Fitting a minibinder to a greasy surface on a putative acetyl transferase

The chemical problem at this site is how to cover a stretch of aromatic and aliphatic side chains, mostly on helices, while also accommodating the arginines and lysine around it. Nonpolar groups favor burial, whereas charged groups need either water or a partner. The target is a putative acetyl transferase from the Bacteroidota/Chlorobiota group, possibly a single domain of it, and the binder is a 68-residue minibinder. All structures and binding outcomes here are computed predictions, not measurements.

Target sequence: MSGLKSLLDGKPWLKNTVHRLLIPKGQARPRWTTRVFINPWVHRRGRGAKVAGSARLDLFPFNRFELGAGSTVEDFVTLNNGVGDLCIGDNTRIGISNVLIAPVRIGNNCILAQNIVISGLNHGYENPDLPIKDQPVSKKEIVIEDDCWIGANVSIAAGVTVGKHAVVGAGSVVTKSVPPFHIAVGNPAKVIKKYDFAEKKWVKV

Starting binder: DVEIVGVYTFTFPEDNVRVTLTLFIENGDRKVAITFTPLDDDDDEDVTLILTLSPGGEITLEPVKKKN

Predicted complex (target, then binder):
């Protein structure tokens, strides 16, 4: 690991090639040879997993990509693992036109509707003497636990955990974690219901 | 214990490099050796990076150092 950077800095032709093939810089998608020959060797797709032909797979071999058994990636979805791992569990549906930018972990039996943006990447902005585009990025994994239902047109901020069996209403902007067995809606999203295990019913919060 | 599964070579003239991918299994780990061979610089040696997928799902990328 530590020797790779010094090796690349000494050979500009190599650095450019590695960036295009393995390590992105200014590019969202690796070379086709990586996608056809390297990725299938090191990434996991479970039995019965389906990926629509129109999906944009910006997947690099140096980070994990996992798509569990029976899970689906529908049309026009973008998957990007350039700066972290992208792991999707079993029997989960990633609906049309979703954008998932690692680091992201999605559990089993989740339903993600359409046009959802989930990005575990933040640009640095705190140094007023540099353009934001020139500041370091940071990453905080987004976690969607098992059995979640995420409505259409939801945005989820980096570092958020959506707990088991939570529901996020369509159009919500989720900036803080949602506890298990809660329903959150709005911009910013706020919890409006939870399951009360003592009373065995959903109650208003 | 090494089992080679496939070897593929591609030339990228725009980058003046030949890339050789060697897919193999070593001691149960899936690995890819990615060798970059410069096309037009006789003084540059090949560079090899090793991608390793461990059974636990961790992925590492490391250069191969020349022994001396």
């Amino acid at each position: 690991m530590s020797g790779l950077k010094s090796l690349l800095d000494g050979k500009p032709w190599l650095k450019n090639t590695v960036h295009r093939l393995l390590i992105p810089k200014g590019q969202a998608r690796p070379r086709w040879t990586t996608r056809v020959f390297i990725n299938p060797w090191v990434h996991r797709r479970g039995r019965g997993a389906k990926v629509a032909g129109s999906a944009r797979l910006d997947l690099f071999p140096f980070n994990r990509f996992e798509l569990g058994a029976g899970s689906t990636v529908e049309d026009f979805v973008t998957l990007n693992n350039g700066v972290g791992d992208l792991c999707i569990g079993d029997n989960t549906r990633i609906g049309i036109s979703n954008v998932l930018i690692a680091p992201v972990r999605i559990g089993n039996n989740c339903i993600l509707a359409q046009n959802i943006v989930i990005s575990g990447l933040n640009h640095g902005y705190e140094n007023p003497d540099l353009p934001i585009k020139d500041q370091p990025v940071s990453k905080k994994e987004i976690v969607i636990e098992d059995d979640c239902w995420i409505g259409a047109n939801v945005s989820i901020a980096a570092g958020v955990t959506v707990g088991k069996h939570a529901v996020v209403g369509a159009g919500s902007v989720v900036t803080k974690s949602v506890p298990p067995f809660h329903i959150a809606v709005g911009n910013p999203a706020k919890v409006i219901k939870k399951y009360d295990f003592a009373e065995k019913k959903w109650v208003k919060v | 214990d090494v089992e080679i599964v496939g070897v593929y070579t591609f030339t990228f003239p725009e980058d003046n490099v030949r890339v050789t991918l060697t897919l193999f299994i070593e001691n149960g780990d899936r690995k890819v050796a990615i060798t970059f061979t410069p096309l037009d610089d006789d003084d540059d040696e090949d560079v090899t990076l090793i991608l390793t997928l461990s059974p636990g799902g961790e992925i590492t990328l490391e250069p191969v150092k020349k022994k001396n």

In the starting model, five binder strands lie against the target. The binder's Phe36 sits among target Trp13, Leu14, Thr17, Val18 and Leu21, while its Val5, Leu23, Ile25, Arg30 and Val32 gather around target Trp41. Each trial modifies the incumbent, the best design so far, and is judged against it.

Trial 1. On the matter of P38M with L51F, predicted binding suffers. In the incumbent, binder Pro38 in strand 3 rests against target Trp13, and Leu51 in strand 4 against target Pro61. The variant cannot be placed with confidence, so its contacts are unknown. Both replacements are larger and might crowd the interface, but this pairing cannot separate their effects.

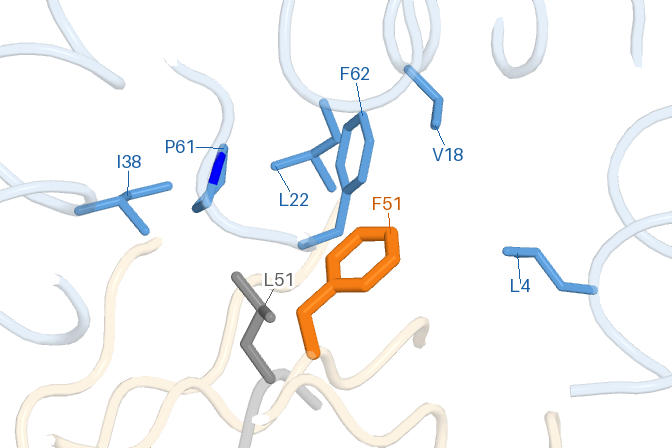
L51F overlaid on the earlier pose near target Leu4, Val18, Leu22, Ile38, Pro61 and Phe62, with the old side chain gray, the new one orange and target residues blue. Dashes in these pictures mark polar contacts in a single prediction; the text counts only contacts that most of the models share.

Trial 2. In our computational screen, F12M is predicted to strengthen binding. Phe12, in the binder's first strand, lies against target Arg31; methionine keeps that contact and also reaches Thr17, Arg20 and Leu21. A flexible chain plausibly follows this uneven surface better than a rigid ring. Nearby, binder Phe10 trades target Phe37 for Leu21, and Asp15 exchanges its salt bridge to Arg31 for a hydrogen bond to Thr17. The variant becomes the incumbent.

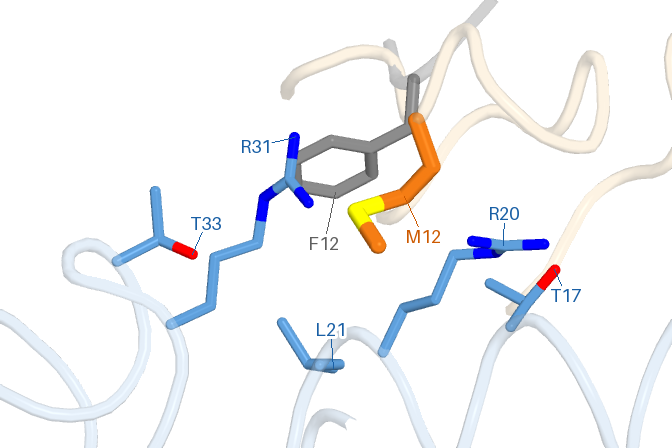
F12M with target Thr17, Arg20, Leu21, Arg31 and Thr33.

Trial 3. Under F24E, the modelled affinity stays about where it was. Binder Phe24, in strand 2, only grazes target Trp41. The glutamate variant forms a backbone hydrogen bond to that residue, an interaction that does not use the new carboxylate. The incumbent stays.

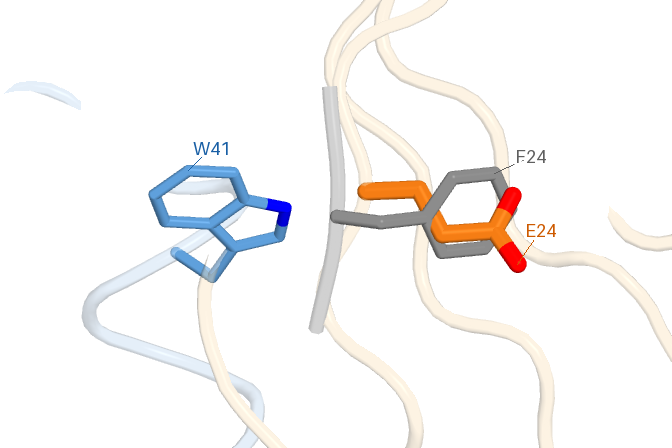
F24E beside target Trp41.

Trial 4. With L49S and L51I together, predicted binding suffers greatly. These strand 4 leucines of the binder cover target Leu4 (Leu49) and Val42 and Pro61 (Leu51), and no reliable pose emerges once they are replaced. Serine withdraws nonpolar surface and isoleucine moves a branch toward the backbone; either could spoil the fit. The pair is discarded.

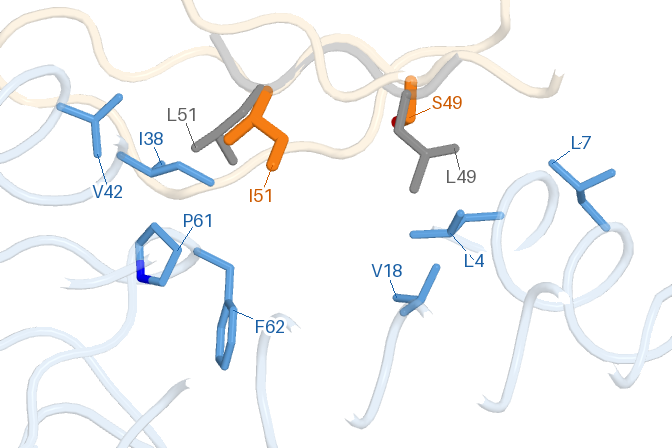
L49S and L51I overlaid on the earlier pose, with target Leu4, Leu7, Val18, Ile38, Val42, Pro61 and Phe62.

Trial 5. Our screen predicts that F24T leaves binding essentially unchanged. Like glutamate, threonine at binder position 24 replaces a glancing contact with a backbone hydrogen bond to target Trp41. That such different residues serve about equally suggests the side chain contributes little to the interface. Phe24 is retained.

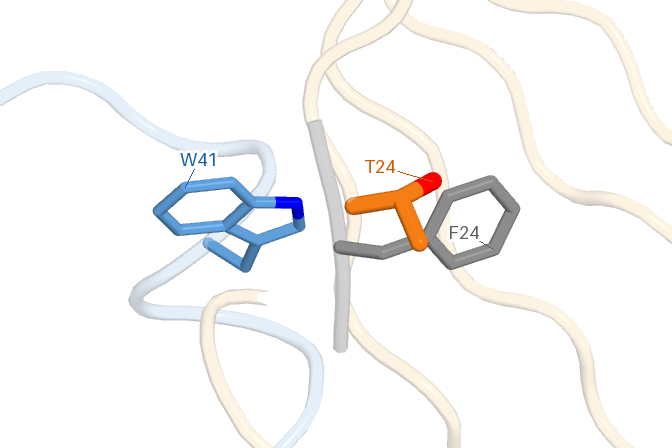
F24T beside target Trp41.

Trial 6. Under F10E with K31R, the predicted affinity moves downward. Binder Phe10, in strand 1, covers target Leu21 and Thr33. Glutamate gains a salt bridge to target Arg31 and a hydrogen bond to Thr33, but abandons Leu21, as does binder Met12; binder Glu14 also loses its own bridge to that arginine. In strand 3, the binder's new Arg31 preserves the lysine's backbone bond to target Trp41. The new polar contacts may not repay the lost nonpolar cover, although neither mutation is tested alone. Neither is kept.

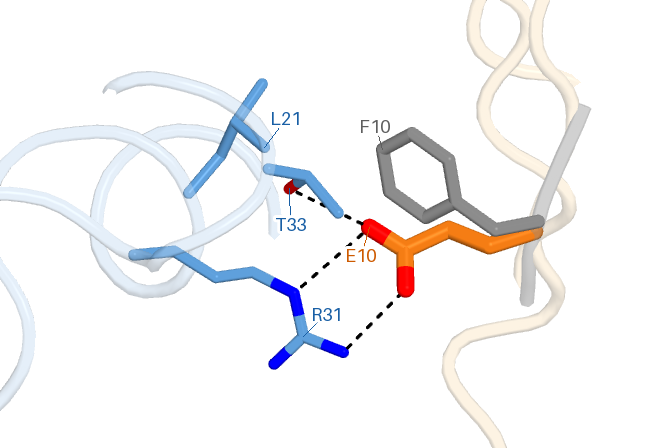
F10E with target Leu21, Arg31 and Thr33.

Trial 7. As for I59A, predicted binding is largely unaffected. Binder Ile59, in strand 5, touches target Pro61, Phe62, Asn63 and Arg64, whereas alanine reaches only Phe62. The contacts do not explain why so much can be given up at so little cost. Ile59 remains.

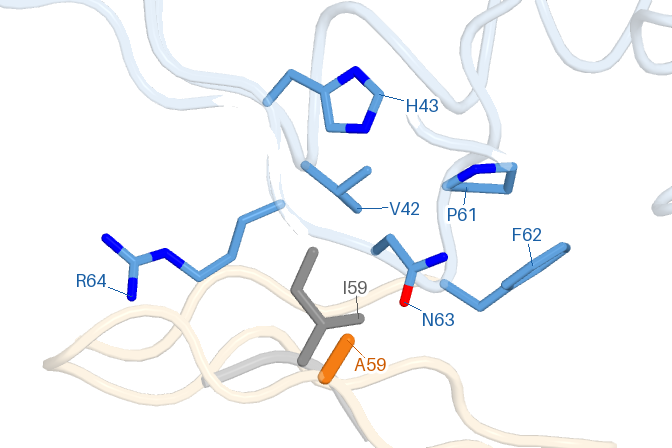
I59A with target Val42, His43 and Pro61 through Arg64.

Trial 8. In the calculation, V32L weakens binding. Binder Val32, in strand 3, nestles against target Ile38 and Trp41; leucine holds Ile38 but loses the tryptophan. The hydrogen bond from binder Asp15 to target Thr17 also disappears. The compact, β-branched valine probably fits this space better than a longer chain, and it is kept.

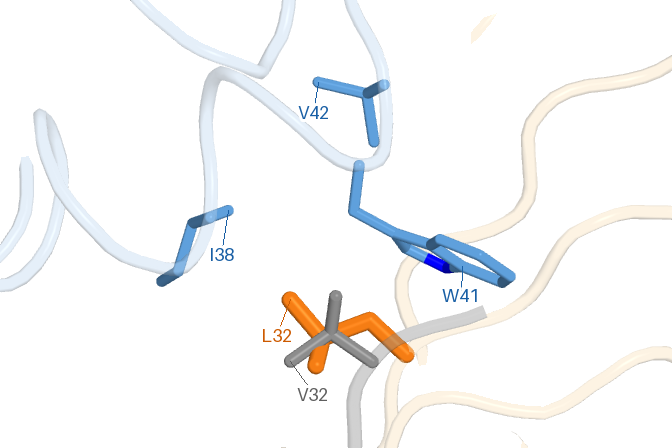
V32L with target Ile38, Trp41 and Val42.

Trial 9. Under P55K, the computed affinity moves upward. Neither proline nor lysine at this binder loop position makes a persistent contact with the target, so the contacts offer no explanation. Removing proline's backbone constraint may let the loop settle differently, but this is conjecture. Lys55 joins Met12 in the incumbent.

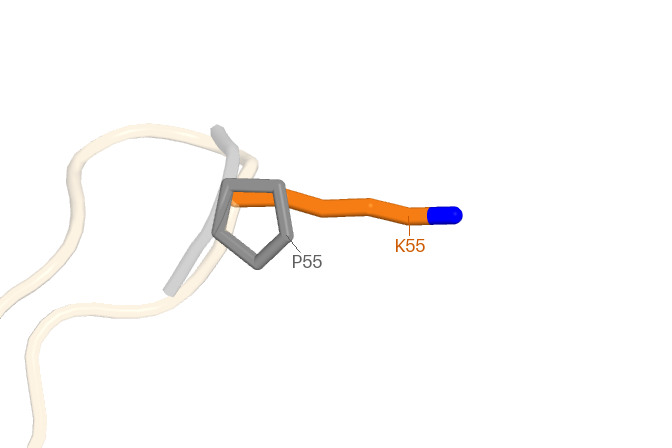
P55K, with no target residue near enough to be drawn.

Trial 10. On the matter of L53M with G57D, modelled binding suffers severely. At binder position 53, in strand 4, methionine meets target Val42 just as leucine does. In strand 5, Gly57 makes a backbone hydrogen bond to target Arg64; aspartate loses it and merely leans on the arginine, forming no salt bridge. Further away, binder Glu14 switches from target Arg31 to Arg20, and Asp15 releases Thr17. Glycine may allow a backbone geometry that aspartate cannot, though methionine could share the blame. The incumbent stands.

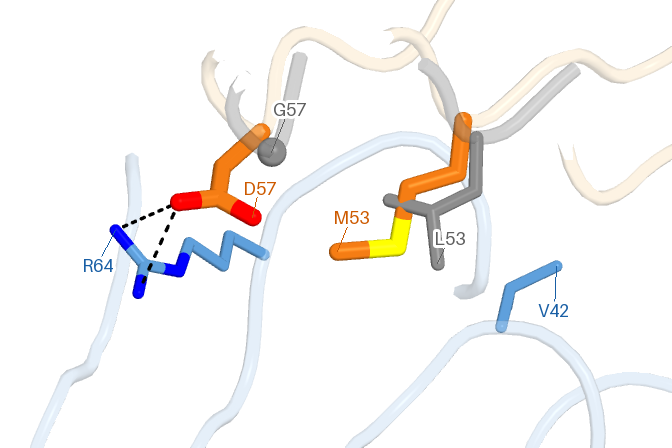
L53M and G57D with target Val42 and Arg64.

Trial 11. Our screen predicts that F24Y with L53A strengthens binding. Binder Tyr24 brushes target Trp41 as lightly as phenylalanine does, and Ala53 still touches Val42. Just beyond it, binder Ser54 and Lys55 gain backbone hydrogen bonds to target Arg44, while Asp15 loses its bond to Thr17 and binder Leu21 leaves Phe37. The smaller alanine may let the end of strand 4 approach more closely, but no variant isolates it. Both mutations are carried forward.

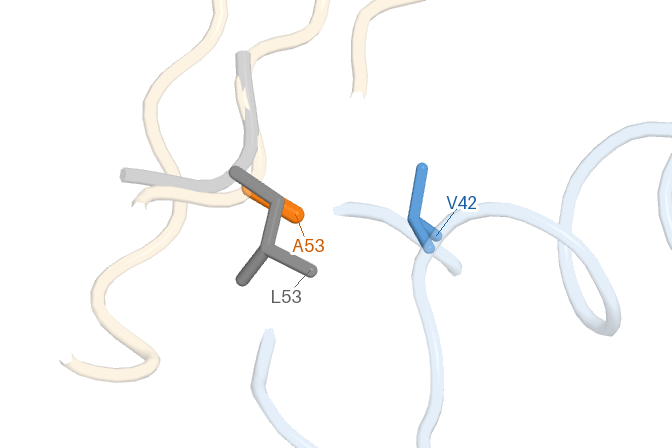
L53A beside target Val42.

Trial 12. Under Y8H, the predicted affinity hardly moves. Histidine, like tyrosine, lies against target Phe37 from the binder's first strand, suggesting that either flat ring suffices. The contacts of binder Asp15 and Leu21 lost in the previous trial return, while Val32 parts from target Ile38. Tyr8 stays.

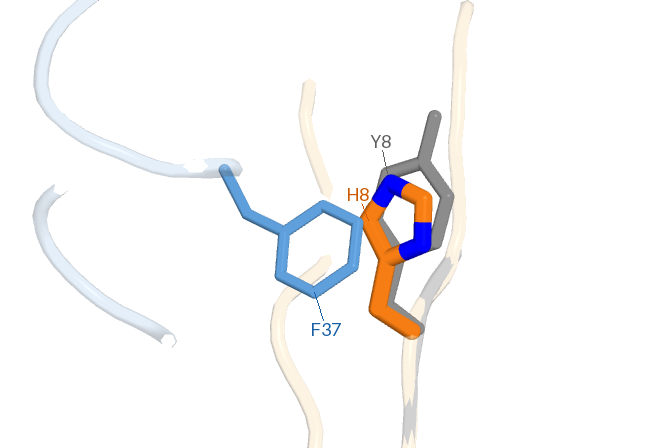
Y8H beside target Phe37.

Trial 13. With K31E and E58V combined, predicted binding suffers heavily. In the incumbent, binder Lys31 bonds through its backbone to target Trp41, and Glu58, in strand 5, scarcely reaches target Arg64. The variant has no dependable pose. Neither side chain has a prominent interface role, so the contacts leave the decline unexplained; the charge changes might instead disturb the binder's own sheet. Both are dropped.

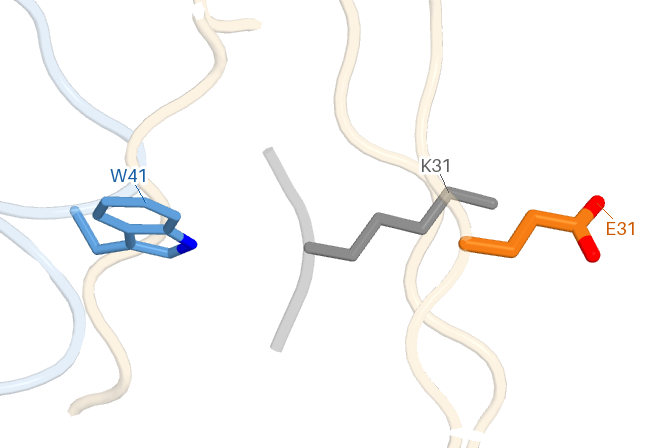
K31E overlaid on the earlier pose beside target Trp41.

Trial 14. In our screen, L51F alone is predicted to weaken binding sharply. Binder Leu51 fits against target Val42 and Pro61, and with phenylalanine the model finds no convincing placement. The ring is probably too bulky or rigid for this space. It could therefore account for the decline in trial 1, which leaves the effect of P38M unresolved. Leu51 is retained.

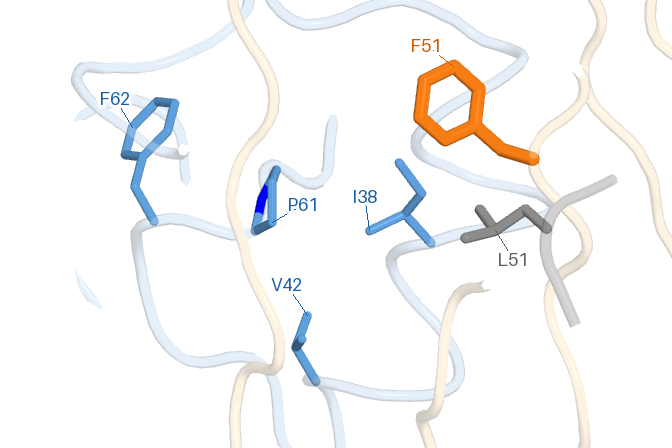
L51F with target Ile38, Val42, Pro61 and Phe62.

Trial 15. Under V17T, the expected affinity falls steeply. Binder Val17, in strand 2, lies against target Trp13 and Thr17, and the variant yields no trustworthy pose. Threonine has nearly the shape of valine but exchanges a methyl for a hydroxyl, so the likely cost is burying a polar group without a partner. Val17 is kept.

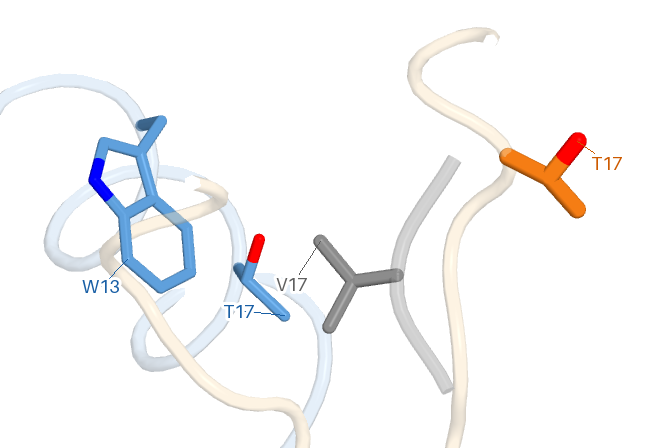
V17T overlaid on the earlier pose with target Trp13 and Thr17.

The best design overall is that of trial 11, carrying F12M, F24Y, L53A and P55K. Its interface is modelled with confidence, and it is predicted to bind far better than the starting design.

Final binder: DVEIVGVYTFTMPEDNVRVTLTLYIENGDRKVAITFTPLDDDDDEDVTLILTASKGGEITLEPVKKKN

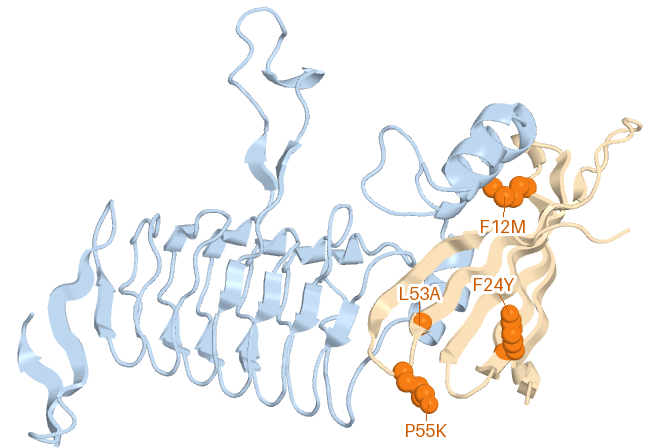
The final complex, with the target pale blue, the binder pale orange and side chains that differ from the start as orange spheres.

For this target, the predictions favor nonpolar side chains of well-matched shape. The clearest preferences in the binder are for methionine at 12 against target Thr17, Arg20, Leu21 and Arg31, valine at 17 against Trp13, valine at 32 against Ile38 and Trp41, and leucine at 51 against Val42 and Pro61. Paired mutations more tentatively support keeping binder Phe10, Leu49 and Gly57, and adopting Ala53 with Tyr24. Lysine is favored over proline at 55. Binder Phe36 and the remaining residues around target Trp41 make extensive contact but are untested, as are Glu14 and Asp15, which finally form salt bridges with target Arg20. Binder positions 8, 24 and 59 tolerate the substitutions tried. The predictions argue against extra bulk at 32 and 51, against a hydroxyl at 17 and, less certainly, against trading nonpolar cover for a salt bridge.